Client: The site on the Echinococcus synovial sarcoma associated SS18 protein is largely helical, and it mixes positive, negative and greasy side chains. How does an antibody Fv satisfy them all?

Target: MSWIIGTGEPPNKFTIGRIMDENDLLLDVINNKLAAGNFVDAASYQMVLQRNLVYLLGLSAQSKSPR

Starting Fv: VH: QVQLQETGGGLVQPGGSMKISCVTSGFDFELYSMSWVRQSPGKGLEWVAEIQDELDGYTTYYAPSVKGRFTVSRDDSQNMVYLQMNNLRAEDTGIYYCAQVRFGSSSLLYWGQGTTVTVSS VL: DIVLTQTPLTLPVSPGQRATISCRASQSLFKRLYNLLNWYQQKPGQPPKLLVHAGLGLASGVPARFSGSGSGTDFTLTIHPVEPEDFATYYCQQSLEYPFTFGGGTKLEIK

The predicted pose of the binder on its target:
């Protein structure tokens, strides 16, 4: 579903920025769907956003890992 | 604060050459593709060229109207993108903008103010 | 190459009215979750400004009176109500495949 997550590639210096660019788009689409009353479609896009956010949190936890 | 500034435009005769530049600040330039878009009174907006970031191999793409005559390049250490324009024609006259390409949508979020290129005898 | 046809070329409206601008693509712009069509506003003497990305997503800082709709080949930008600052030229642009292409523009004029 996400353009980045699920590709099997290890994260690199582009990963966070590219996921954030997709998240910005997802938020804007979700807001449009909600304003139009299209809640089923909005929920589908929200699931992709949630997966991206969980992935980003996982990367943050790894960067704080002990030595 | 994101800023893009084009320079190097001016008057040039048909068949001539010109190099225009775009300096950027306020974002991690090396992480983004960059595009050139031109605008003439008779044709509106025309996408001209794009250079991708290092992850995508600095790959370049060109509009058919300029392919073989224009070369886009970048210098990530200076946060600059360039457009070398050769064998210029009257129809190349216009305002040239550089713009940051967002990943995914490939929308053009941040634009410079443009530099004017005039190809005239 | 993907051709984008915008209609109308010129759209006279009065402030407070609804403006509807159409963009038709020569092939579907849908890829996975998104229609890869973007809308820009351009005022005289200024660079274009992104309004809508992926056919629907209203860019940050753009007033809620703007909305994008459509899918596949047929897209619409709607402005309601039109405000005095909205008189400008509007362009659609496809980002599905190179070379990226723009529509011819729609000039929104005061009636």
């Amino acid at each position: 579903m996400s353009w980045i997550i699920g590709t099997g590639e290890p994260p690199n210096k582009f990963t966070i920025g590219r996921i954030m660019d997709e998240n910005d788009l997802l938020l804007d689409v979700i807001n449009n769907k909600l304003a139009a009353g299209n809640f089923v479609d909005a929920a589908s896009y929200q699931m992709v956003l949630q997966r991206n956010l969980v992935y980003l949190l996982g990367l943050s936890a790894q960067s704080k890992s002990p030595r | 604060q994101v800023q893009l500034q084009e320079t190097g435009g001016g008057l040039v005769q048909p068949g001539g050459s010109m190099k225009i530049s775009c300096v950027t600040s306020g974002f991690d330039f090396e992480l983004y593709s960059m595009s050139w878009v031109r605008q003439s009174p008779g044709k509106g907006l025309e996408w001209v060229a794009e250079i991708q970031d290092e992850l995508d191999g600095y790959t370049t793409y060109y509009a058919p109207s300029v392919k073989g005559r224009f070369t886009v390049s970048r210098d990530d250490s200076q946060n600059m993108v360039y457009l070398q324009m050769n064998n210029l024609r009257a129809e190349d006259t216009g305002i040239y903008y550089c713009a940051q390409v967002r990943f995914g949508s490939s929308s053009l979020l941040y634009w410079g103010q443009g530099t004017t290129v005039t190809v005239s005898s | 190459d993907i051709v984008l046809t915008q209609t109308p070329l010129t759209l006279p409206v009065s402030p407070g009215q609804r403006a509807t601008i159409s963009c038709r693509a020569s092939q579907s712009l849908f890829k996975r979750l998104y229609n890869l069509l973007n809308w820009y506003q351009q005022k005289p003497g200024q660079p274009p400004k992104l309004l809508v990305h992926a056919g629907l997503g209203l860019a940050s800082g753009v007033p809620a009176r703007f909305s994008g709709s459509g899918s596949g080949t047929d897209f619409t930008l709607t402005i309601h109500p039109v405000e005095p600052e909205d008189f400008a030229t509007y362009y659609c642009q496809q980002s599905l495949e190179y070379p990226f292409t723009f529509g011819g523009g729609t000039k929104l004029e005061i009636k």

Consultant: That is a matter of placing charge and bulk. The structures, and every gain, loss or tie, are estimates from computation rather than measurements. Binder residues are marked HC or LC, for heavy or light chain, and unmarked residues are the target's. Numbering is sequential along each chain, not by an antibody scheme.

Client: In the first trial, is HC G104F a poorer binder than the starting design?

Consultant: No, it is predicted to be better, and becomes the best so far, the incumbent. In CDR-H3, HC Gly104 only grazes Trp3, whereas phenylalanine lies against Arg18 and Glu22. Filling that space may outweigh the losses, which include the HC Glu54 salt bridge to Lys13.

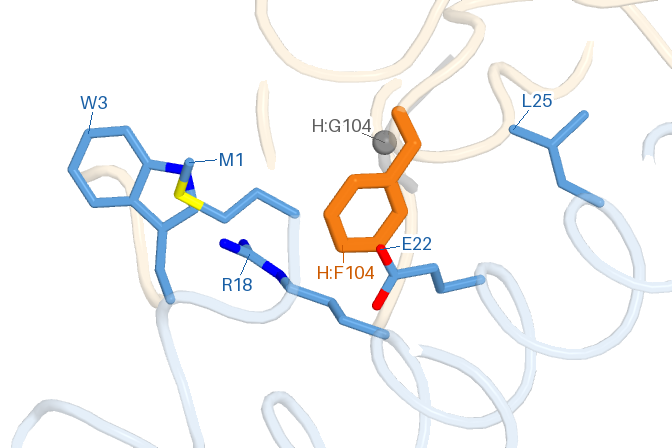
HC G104F near Trp3, Arg18, Glu22 and Leu25, with the old side chain gray, the new one orange and target residues blue. Here and below, any dashes link polar atoms that lie close in one sampled model; only those that persist from model to model count as bonds in the text.

Client: What happens to binding with HC R102F + LC R32K?

Consultant: It probably deteriorates sharply, and no reliable pose emerges. HC Arg102 in CDR-H3 forms a salt bridge with Asp21 that phenylalanine cannot make. LC Arg32 in CDR-L1 rests on Trp3, and lysine keeps its charge, so I suspect the heavy-chain mutation more.

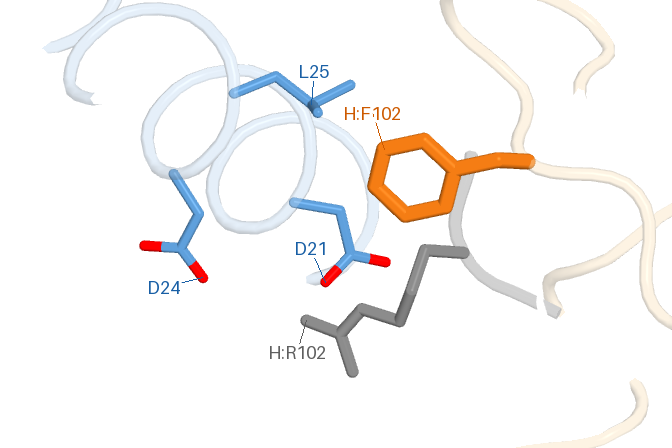
HC R102F with Asp21, Asp24 and Leu25.

Client: How does HC L55Y + HC F103L affect the favourability of binding?

Consultant: It goes down in the prediction. In CDR-H2, HC Tyr55 keeps the leucine's contacts with Phe14 and Arg18 and adds Thr15. In CDR-H3, HC Leu103 still meets Arg18 and Asp21 and gains a backbone hydrogen bond to Asp21. However, HC Phe104 leaves Arg18 and light-chain contacts with Asn32 drop away. Neither mutation can be singled out.

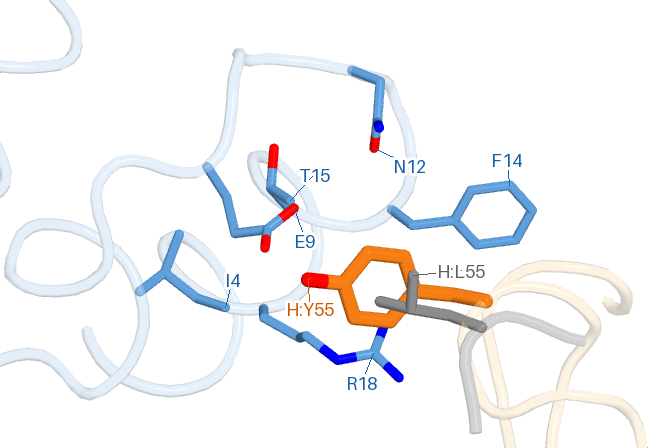
HC L55Y with Glu9, Phe14, Thr15 and Arg18.

Client: Is HC E30S + HC R102S worse at binding than the incumbent?

Consultant: Yes, it is predicted to be far worse, with no dependable placement on the target. HC Glu30 in CDR-H1 pairs with Lys13, and HC Arg102 with Asp21. Short, neutral serines can replace neither salt bridge.

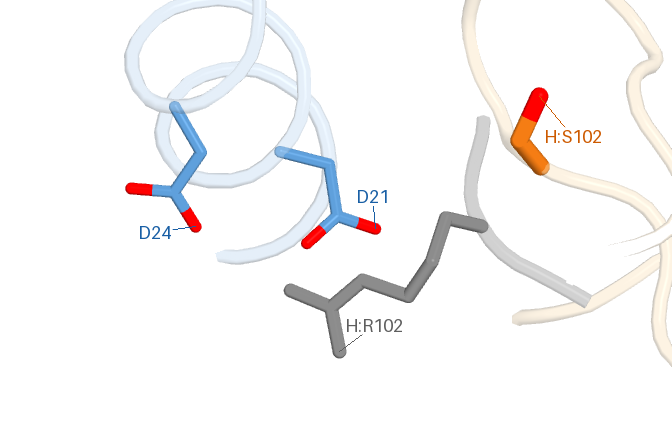
HC R102S with Asp21 and Asp24.

Client: Is HC F103G + LC L58I tolerated without loss of affinity?

Consultant: No, predicted affinity falls steeply and the pose becomes uncertain. Glycine removes the ring that lies against Arg18 and Asp21, and may loosen the loop. That seems likelier to matter than the conservative swap at LC Leu58, which just brushes Asp28 from CDR-L2.

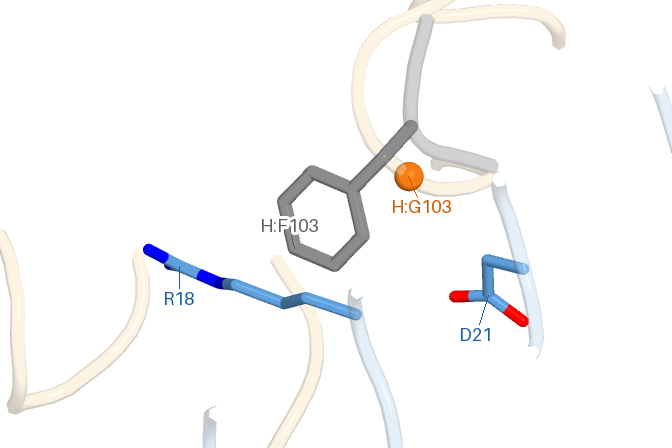
HC F103G with Arg18 and Asp21.

Client: Does HC L55Y + LC F100W improve recognition of the target?

Consultant: Yes, modelled recognition improves, and this becomes the incumbent. Beyond the leucine's Phe14 and Arg18, the tyrosine reaches Thr15 and Glu9, hydrogen bonding to the latter. LC position 100 in CDR-L3 makes no lasting target contact with either side chain. The tyrosine is the visible explanation, and its earlier partner HC F103L now looks suspect, but an indirect effect of the tryptophan remains possible.

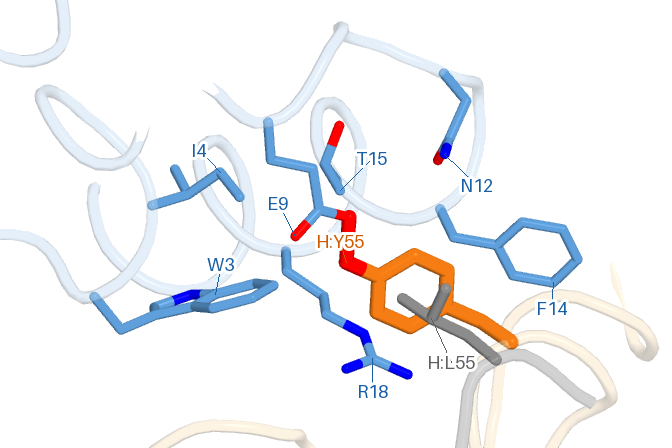
HC L55Y with Trp3, Glu9, Phe14, Thr15 and Arg18.

Client: Is HC L31D + LC L56S a poorer binder than the incumbent?

Consultant: Yes, far poorer by prediction, without a trustworthy pose. HC Leu31 in CDR-H1 covers Lys13 and Phe14, while LC Leu56 in CDR-L2 leans on Asn32 and makes a backbone hydrogen bond to it. Both become small and polar, presumably sacrificing packing at opposite ends of the site.

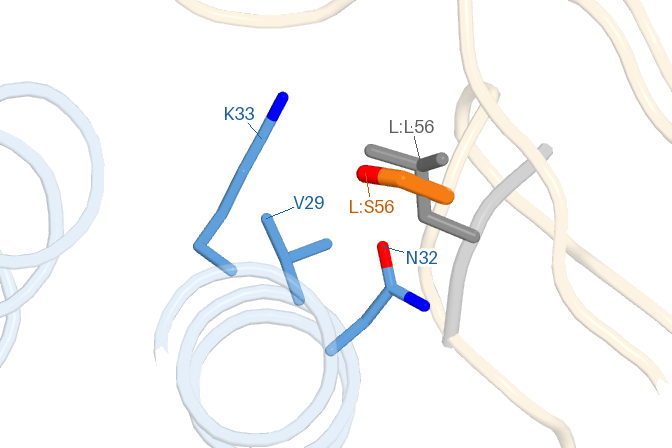
LC L56S with Val29, Asn32 and Lys33.

Client: What happens to binding with LC L56S + LC G57E?

Consultant: It probably deteriorates greatly, again with no settled pose. Serine replaces the leucine against Asn32, and LC Gly57, which skims Asp28 and Val29, becomes an acid that Asp28 could repel. LC L56S is common to this trial and the previous one, but is not tested alone.

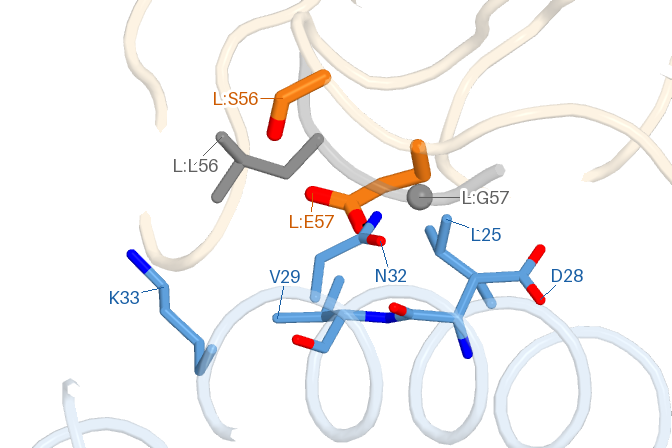
LC G57E + LC L56S with Asp28, Val29 and Asn32.

Client: How does HC D53N affect the favourability of binding?

Consultant: The computed favourability goes down a long way. HC Asp53 in CDR-H2 touches Phe14 and forms a salt bridge with Arg18. Asparagine keeps the former and loses the latter, and some packing on Arg18, Glu22 and Asn32 goes too. With shape nearly unchanged, the charge appears to be what counts.

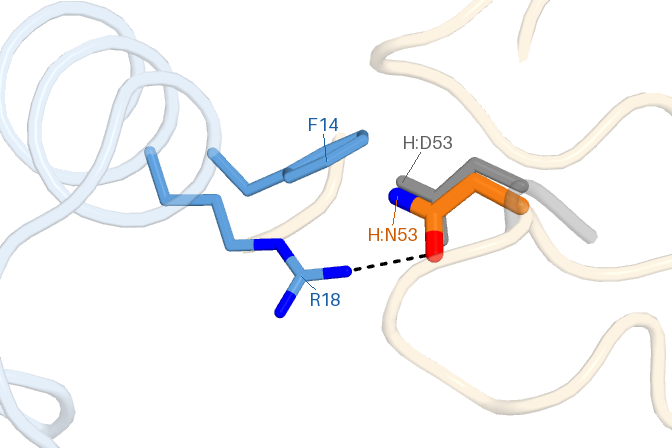
HC D53N with Phe14 and Arg18.

Client: Is HC R102D worse at binding than the incumbent?

Consultant: Yes, it is expected to be much worse, and has no credible pose. An acid replaces the partner of Asp21, with Asp24 nearby, probably turning attraction into repulsion. This single mutation supports the idea that losing the arginine also hurts the phenylalanine and serine variants.

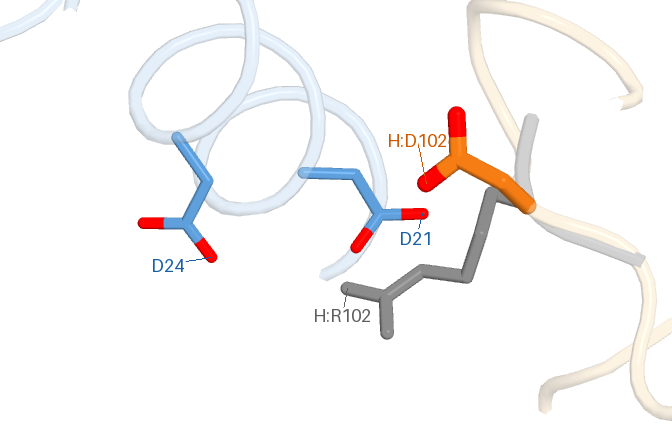
HC R102D laid onto the earlier design's pose, with Asp21 and Asp24.

Client: Is HC L31Y tolerated without loss of affinity?

Consultant: No, a great deal of predicted affinity is lost. Tyrosine meets Lys13 and Phe14 as leucine does, yet LC Tyr34 stops packing on Glu22 and LC Gly68 loses its backbone hydrogen bond to Asn32. The larger ring may shift the Fv, but the contacts do not explain so large a drop.

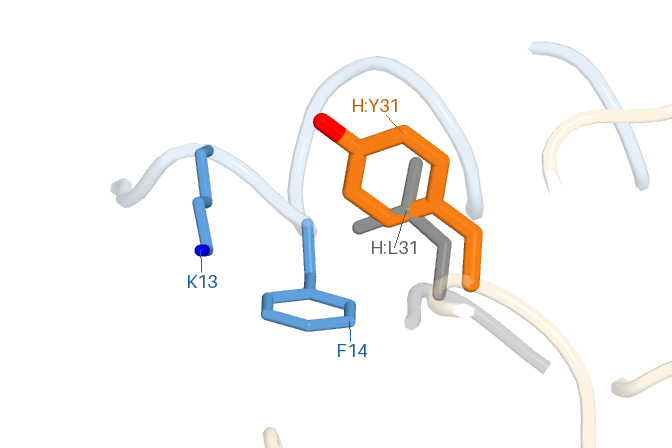
HC L31Y with Lys13 and Phe14.

Client: Does LC R32G + LC L56V improve recognition of the target?

Consultant: Yes, predicted recognition improves, and both mutations enter the incumbent. Glycine gives up the arginine's now faint contact with Trp3. Valine loses the backbone hydrogen bond to Asn32 but packs against both Asn32 and Val29. A compact, nonpolar group may suit this spot, though the credit cannot be divided between the mutations.

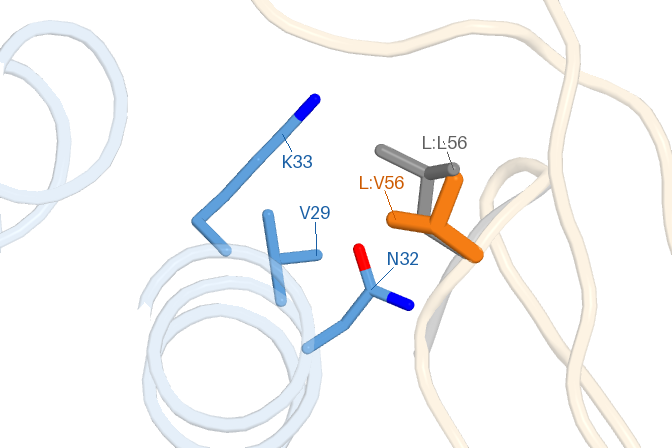
LC L56V with Val29, Asn32 and Lys33.

Client: Is HC E30R + LC Y34M a poorer binder than the incumbent?

Consultant: Yes, it is modelled as far poorer, with no convincing pose. Arginine puts a like charge where HC Glu30 pairs with Lys13. In CDR-L1, LC Tyr34 hydrogen bonds to Glu22 and nestles against Leu25, Leu26 and Tyr45, and methionine has neither its ring nor its hydroxyl. Either mutation could be responsible.

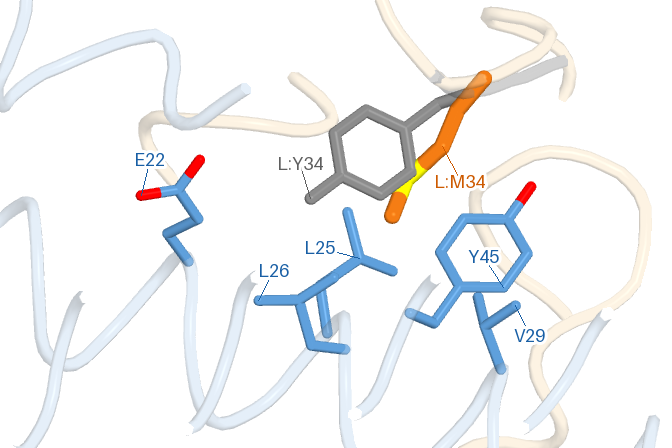
LC Y34M with Glu22, Leu25, Leu26 and Tyr45.

Client: What happens to binding with HC F104R?

Consultant: It probably stays about level, so the incumbent stands. The phenylalanine's packing on Trp3, Arg18 and Glu22 gives way to a salt bridge with Glu22 and contact with Leu25. The trade seems even, perhaps because pairing charges also means stripping water from them.

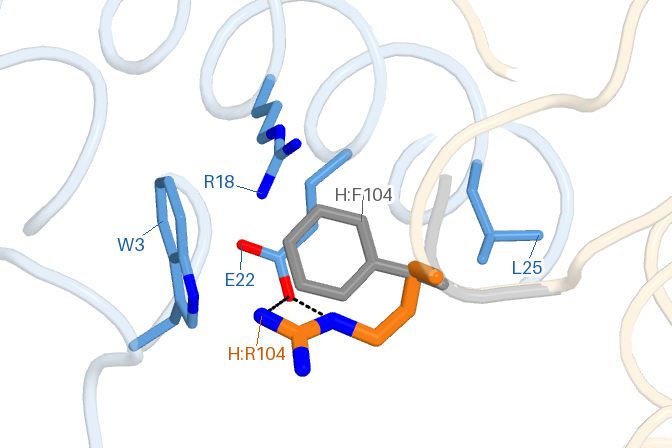
HC F104R with Trp3, Arg18, Glu22 and Leu25.

Client: How does HC F104P affect the favourability of binding?

Consultant: It goes up in the prediction, making this the incumbent. Proline leaves Trp3 and Arg18 and sits against Glu22 and Leu25. HC Phe103 takes up Trp3 but releases Asp21, which HC Tyr32 now contacts, and LC Tyr34 packs on Glu22 again. Proline may stiffen the loop in a useful shape while still filling space that glycine leaves empty.

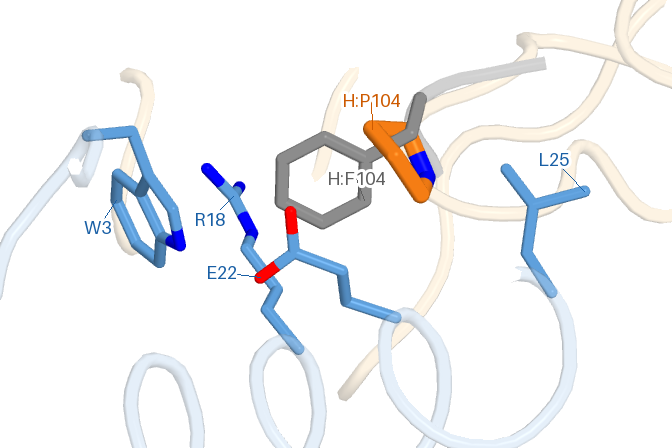
HC F104P with Trp3, Arg18, Glu22 and Leu25.

Client: Which design is best overall?

Consultant: That one, carrying HC L55Y + HC G104P + LC R32G + LC L56V + LC F100W. It is predicted to bind far better than the start, with a confidently modelled interface.

Final Fv: VH: QVQLQETGGGLVQPGGSMKISCVTSGFDFELYSMSWVRQSPGKGLEWVAEIQDEYDGYTTYYAPSVKGRFTVSRDDSQNMVYLQMNNLRAEDTGIYYCAQVRFPSSSLLYWGQGTTVTVSS VL: DIVLTQTPLTLPVSPGQRATISCRASQSLFKGLYNLLNWYQQKPGQPPKLLVHAGVGLASGVPARFSGSGSGTDFTLTIHPVEPEDFATYYCQQSLEYPWTFGGGTKLEIK

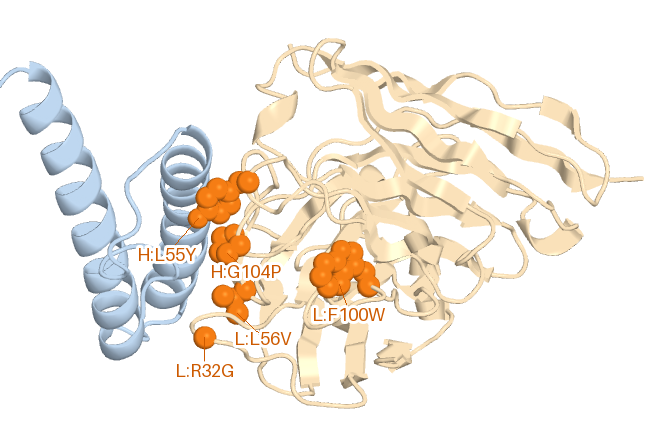
The whole final complex, with the target pale blue, the binder pale orange and side chains that differ from the start as orange spheres.

Client: So what does this target want from a binder?

Consultant: The predictions favor matched charges: HC Asp53 against Arg18 and HC Arg102 against Asp21 and Asp24. Less directly, they support HC Glu30 at Lys13, while HC Asp56 also pairs with Arg18 but is untested.

Around these they favor fitted packing, with HC Leu31 on Phe14, HC Tyr55 reaching Glu9, HC Phe103 on Trp3 and Arg18, and HC Pro104 against Glu22 and Leu25. In the light chain, they favor LC Tyr34 bridging Glu22 and the greasy patch, and LC Val56 against Val29 and Asn32. Apart from HC positions 31 and 104, that packing evidence comes from paired mutations.

They argue against neutralizing or reversing the key charges, against tyrosine at HC position 31 and, more tentatively, against trading the packing residues for glycine or small polar side chains.